Q: The target is a DUF4168 domain-containing protein from unclassified Betaproteobacteria, and the binder is a nanobody.

Target: MKPLLMALLLAVPLPPMAMDVQEAKDYLGQEYAHCANWFLIMREVAARSFPPGLDRNMAMAQQEELAQAAFERSAEATSRETALARAKASMESMKARMQNSLDNLPVIADEYAYPCKALMDSPEARLQFWLEQK

Starting nanobody: QVQLVESGGGLVQVGGSLRLSCVVSGSNFFLYPIGWYRQAPGKRREMVADILGPEYIDYAGSVKGRFTISRDNAKKTSYLQMNNVKPEDTGVYYCRLESFLEYWGQGTQVTVSS

Predicted complex (target, then binder):
Amino acid sequence: MKPLLMALLLAVPLPPMAMDVQEAKDYLGQEYAHCANWFLIMREVAARSFPPGLDRNMAMAQQEELAQAAFERSAEATSRETALARAKASMESMKARMQNSLDNLPVIADEYAYPCKALMDSPEARLQFWLEQK
Amino acid sequence: QVQLVESGGGLVQVGGSLRLSCVVSGSNFFLYPIGWYRQAPGKRREMVADILGPEYIDYAGSVKGRFTISRDNAKKTSYLQMNNVKPEDTGVYYCRLESFLEYWGQGTQVTVSS
């Protein structure tokens, strides 16, 4: 007598605790959109922190280039439409948490400073992190 | 460092058309929402149109169907096409670029005459 029930059990979908690739990419796209805004905030911090001149312009440009790269990765992970909507909502939320003042940067800095650097440097590691979440 | 320069304002007849331009410098233009605002004498500055992307455009009710906002990222320029203008459209038109901070242009005068 063949164990047909064992073959059927092997065809049962994995538990919902396993994250599929599209869901992981969706989380990654959201993180990139948040980091794009973090880098735009850091552009304004650079403008405030350096005297007028070449060093300020270069520091500001560096942050804006990181913001552009993060946004493009958010759009690639999801869509340009989704990335734009998330970036708008995320900036409004970050401004509210900081009460529209750069003096309150520490309120959000730990959430974004190192995590955004890590995300930009090692996107594959971050995708793997999400794929392993339950 | 970020600069916005509006142009294209002037005198236009009621029912006529006018195209405003806003050139942005000193930033990576495509990352920023672009808005057009106007201020009539003695009135508060009010939103006219806002563009985040092709599928995220918002208009004030008073201009919907008559005005069209667009952006050309290669030229770092936003356009406001004003059609079927009314006397109520008279004012100084400003473009706005927003991130954590707001950036405004100097404004361009639009005068609608009978």

Where does the nanobody sit?

A: On a mostly helical surface, where hydrophobic target residues such as Leu40, Phe71 and Leu84 lie among charged ones such as Arg43, Glu64 and Lys95. All structures and binding effects here are computed, not measured. Numbering runs sequentially along each chain, without an antibody scheme.

Q: What does N28S do in the binder's CDR1?

A: Asn28 lies against the target's Glu64, hydrogen-bonds to it through the backbone, and also bonds to target Gln68. With serine, the design is expected to be a stronger binder and becomes the current lead. Ser28 hydrogen-bonds to Glu64 and touches target Arg43, while binder Phe30 and Leu31 gain target Ala67 and Ala87, respectively. A smaller residue may let the loop settle better, despite some lost contacts.

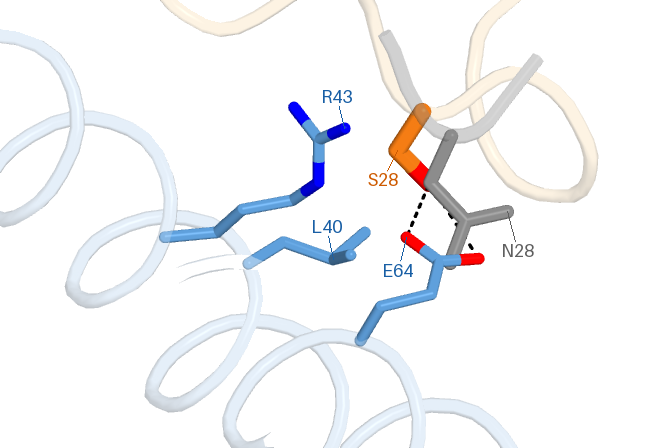
N28S near target Leu40, Arg43 and Glu64, with the old side chain gray, the new one orange and target residues blue. Here and below, any dashes link polar atoms that lie close in one sampled model; the discussion ignores those that don't recur across predictions.

Q: And S28Y at the same position?

A: This replaces the serine touching target Arg43 and Glu64. A much weaker binder is expected, so serine stays. No reliable pose emerges, and one possibility is that the ring has too little room.

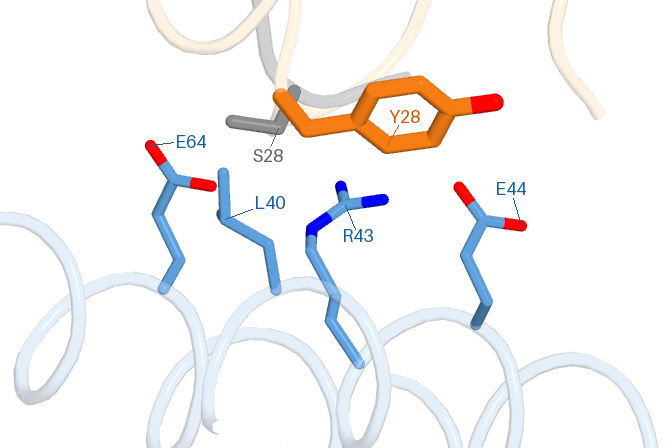
S28Y overlaid on the earlier pose, with target Leu40, Arg43, Glu44 and Glu64.

Q: What about P54N in CDR2?

A: Binder Pro54 has no lasting contact with the target. The variant is expected to be a weaker binder and is dropped. Asn54 finds no steady partner either, and CDR1 loses its packing against target Arg43, Ala67 and Ala87, though other contacts form. Proline's rigidity may help shape CDR2.

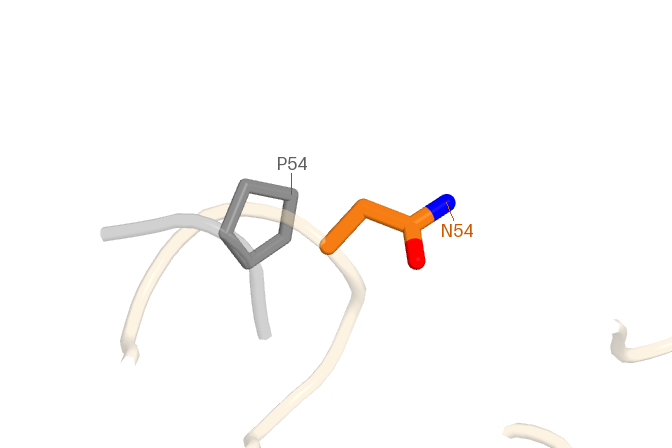
P54N, with no target residue near enough to draw.

Q: How does G26Y fare?

A: Gly26, in the binder's CDR1, only grazes target Arg43. Tyrosine is expected to make a far weaker binder, and the current lead stands. The variant cannot be placed with confidence. The loop may need glycine's small size or its unusual backbone freedom.

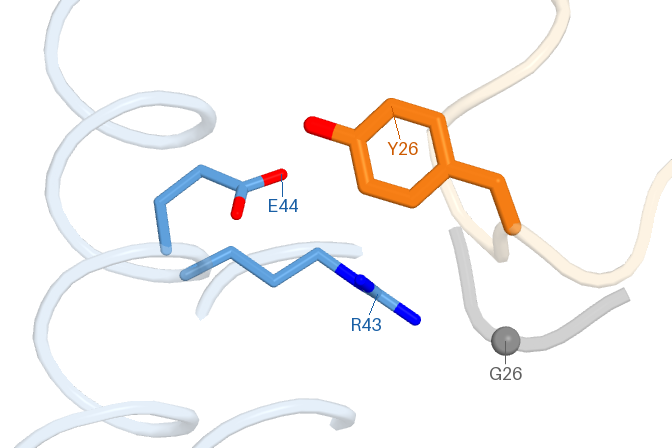
G26Y overlaid on the earlier pose, with target Arg43 and Glu44.

Q: What happens with F30E?

A: The binder's Phe30 rests against target Ala67, Gln68 and Phe71. This trial is expected to give a weaker binder, so phenylalanine remains. The pose shifts, and Glu30 keeps only Phe71 of those three while forming a salt bridge with target Arg80. The charge pair apparently does not repay the loss of the ring's packing.

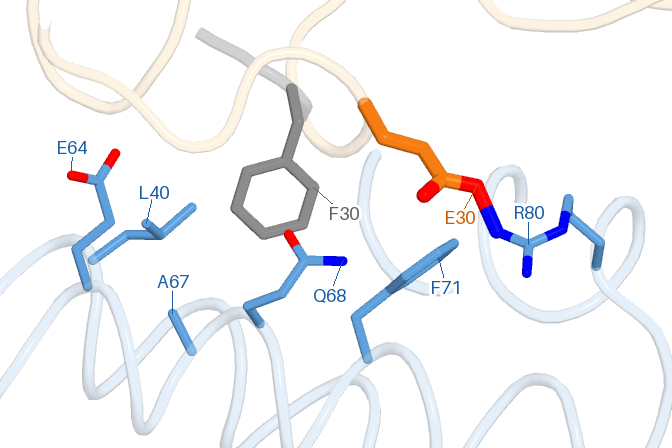
F30E among target residues including Ala67, Gln68, Phe71 and Arg80.

Q: And F100Q in CDR3?

A: Binder Phe100 nestles among target Ile41, Lys95, Met98, Asn100, Ser101 and Leu102. The expectation is a much weaker binder, and the replacement is discarded. There is no dependable pose to inspect, but a flexible, polar glutamine is probably a poor substitute for a ring in this partly hydrophobic pocket.

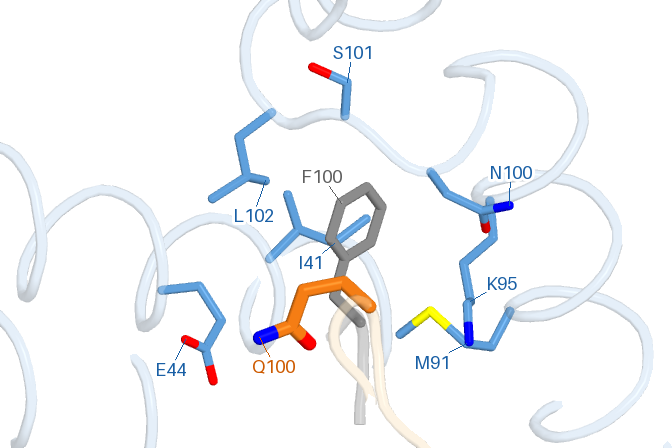
F100Q overlaid on the earlier pose, with target residues including Ile41, Lys95 and Leu102.

Q: What does Y56L change?

A: Tyr56, in the binder's CDR2, covers target Glu81, Leu84 and Ala85. The variant is expected to be about as strong a binder as the current lead, which stays unchanged. Leu56 keeps Leu84 and Ala85, and neighboring binder Glu55 trades its closeness to the like-charged Glu81 for a salt bridge with target Arg80. Hydrophobic contact seems sufficient here, with or without a ring.

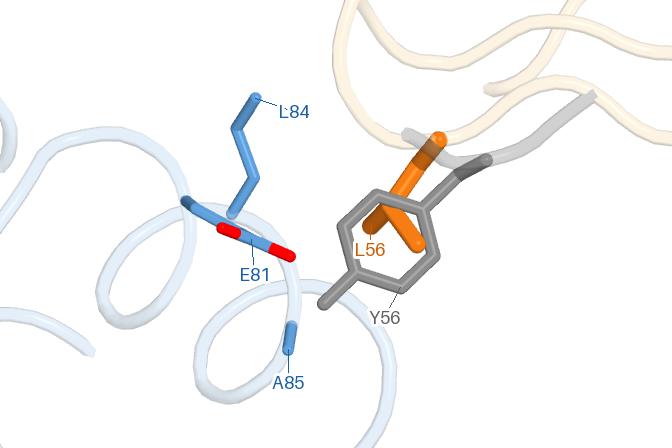
Y56L beside target Glu81, Leu84 and Ala85.

Q: How about S99G in CDR3?

A: Binder Ser99 hydrogen-bonds to target Lys95 through its backbone. The glycine version is expected to be a stronger binder and takes over as the current lead, keeping N28S. The backbone bond survives, binder Phe100 now reaches target Met91, and binder Tyr56 bonds to the backbone of target Glu81. Glycine may let the adjacent Phe100 seat itself more fully.

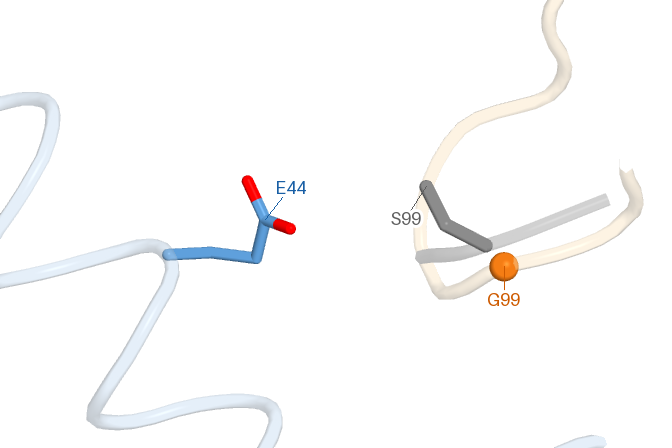
S99G with target Glu44.

Q: What does P54N do on this background?

A: Binder Pro54 still has no steady target partner. Again a weaker binder is expected, and proline is retained. Asn54 just brushes target Arg80, while binder Glu55 forms a salt bridge with that arginine and escapes target Glu81. These favorable-looking contacts do not explain the result, which may again reflect loop shape.

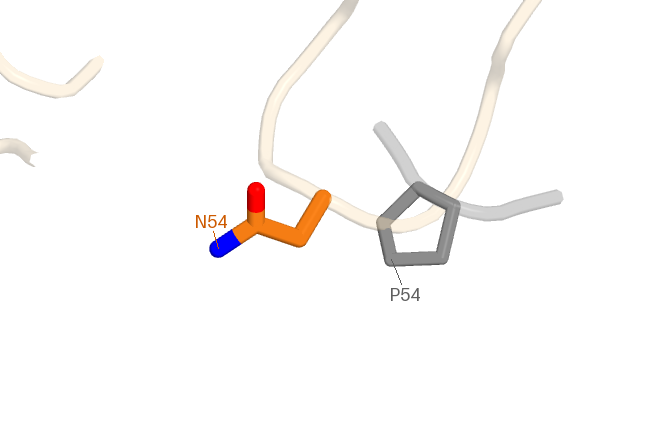
P54N on the Gly99 background, with no target residue in drawing range.

Q: And P33T in CDR1?

A: Binder Pro33 makes only glancing contact with target Lys88. Threonine is expected to yield a stronger binder, so it joins N28S and S99G in the current lead. Thr33 has no steady target contact itself. Binder Tyr56 exchanges target Glu81 for Lys88, and binder Leu101 packs against target Glu44. The benefit is probably indirect, perhaps through a less constrained backbone.

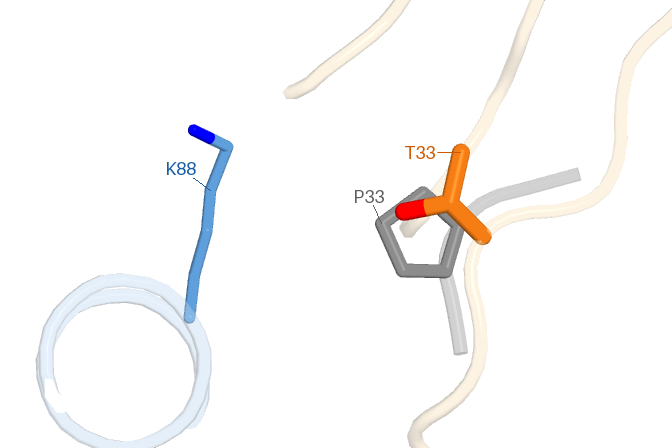
P33T with target Lys88.

Q: What comes of Y32K next door?

A: The binder's Tyr32 leans on target Leu40. With lysine it is expected to be a weaker binder, so tyrosine stays. Lys32 makes no lasting contact, even with the acidic target Glu44 nearby. Binder Phe30 picks up Leu40, but that seems not to replace the tyrosine's cover.

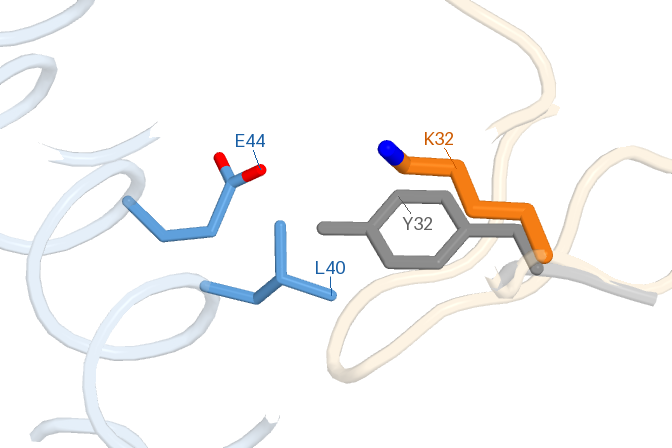
Y32K near target Leu40 and Glu44.

Q: How does F30Y compare with the current lead?

A: Binder Phe30 still contacts target Ala67, Gln68 and Phe71, and the replacement adds a hydroxyl. The result is expected to be a far weaker binder and is set aside. Tyr30 retains only Phe71, binder Ser28 loses its bond to target Glu64, and binder Leu31 leaves target Ala87. Together with F30E, this suggests a close-fitting patch that accepts polar groups poorly.

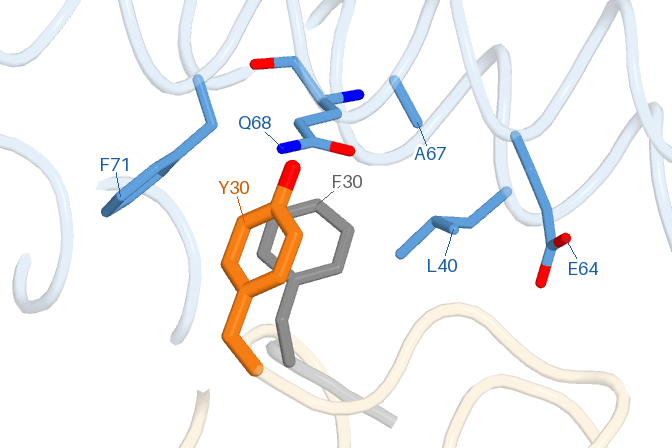
F30Y with target Leu40, Glu64, Ala67, Gln68 and Phe71.

Q: What about L52V in CDR2?

A: Binder Leu52 sits against target Leu84 and Lys88. Valine is expected to make a weaker binder, so leucine is kept. Val52 touches the same residues, leaving no lost partner to explain the difference. The shorter side chain may fill the space less well.

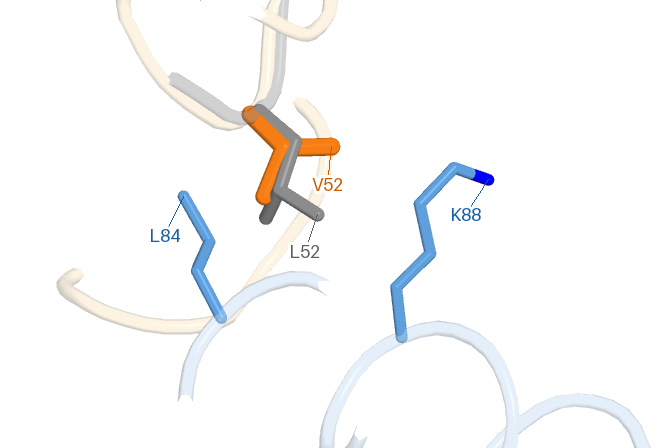
L52V beside target Leu84 and Lys88.

Q: What does S28T do?

A: In the current lead, Ser28 hydrogen-bonds to target Glu64. A much weaker binder is expected from this trial, and serine remains. Thr28 presses against target Arg43 and Glu64 but lacks the hydrogen bond. Its extra methyl may turn the hydroxyl away in a tight space.

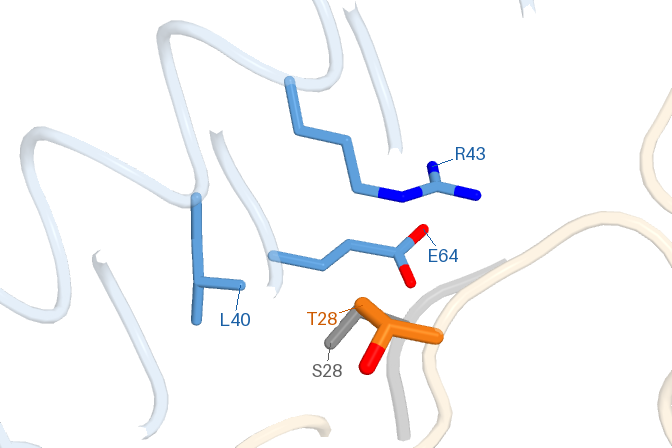
S28T near target Leu40, Arg43 and Glu64.

Q: And S28N, which restores the starting residue?

A: It replaces that same serine bonded to target Glu64. The variant is expected to be a far weaker binder and is not carried forward. Asn28 lies against Glu64 and bonds to it through the backbone. Binder Gly26 and Ser27 gain hydrogen bonds, but binder Phe30 loses target Ala67. As with tyrosine and threonine, anything larger than serine may disturb how CDR1 sits.

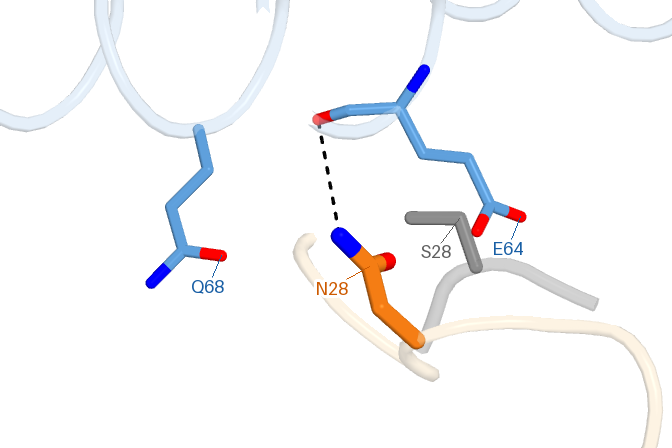
S28N with the old binder overlaid on the new pose, near target Glu64 and Gln68.

Q: Which design comes out best overall?

A: The one carrying N28S, P33T and S99G. It is expected to be a much stronger binder than the starting nanobody, and its interface is predicted with confidence.

Final nanobody: QVQLVESGGGLVQVGGSLRLSCVVSGSSFFLYTIGWYRQAPGKRREMVADILGPEYIDYAGSVKGRFTISRDNAKKTSYLQMNNVKPEDTGVYYCRLEGFLEYWGQGTQVTVSS

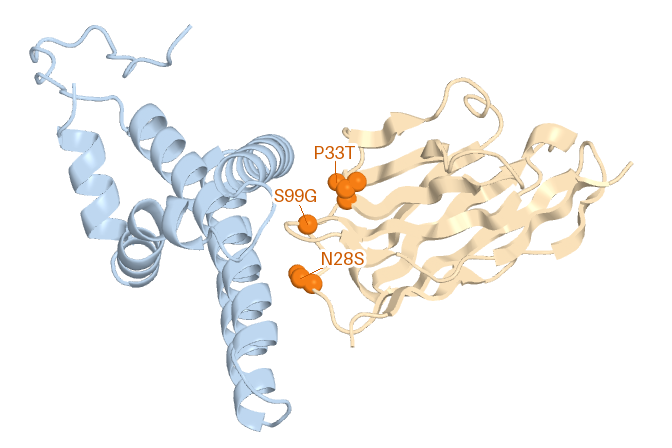
The final complex, with the target pale blue, the binder pale orange and the changed side chains as orange spheres.

Q: What does this target want from a binder?

A: The predictions favor hydrophobic packing from all three loops. Binder Phe30 lies on target Ala67, Gln68 and Phe71, and binder Phe100 fills the pocket around target Ile41, Met91 and Leu102. Binder Leu31 and Tyr32 cover target Leu40, while leucine at binder position 52 and either tyrosine or leucine at 56 cover target Leu84.

Among polar contacts, they favor a small serine at binder position 28, bonded to target Glu64. Binder Glu98 also pairs with target Lys95, and binder Tyr103 with target Glu44, though no trial tests those two. In the binder's supporting positions, they favor Gly26, Thr33, Pro54 and Gly99, probably for loop shape. They argue against bulk at 26 or 28, a shorter side chain at 52, asparagine at 54, and more polar or charged replacements for the rings at 30, 32 and 100.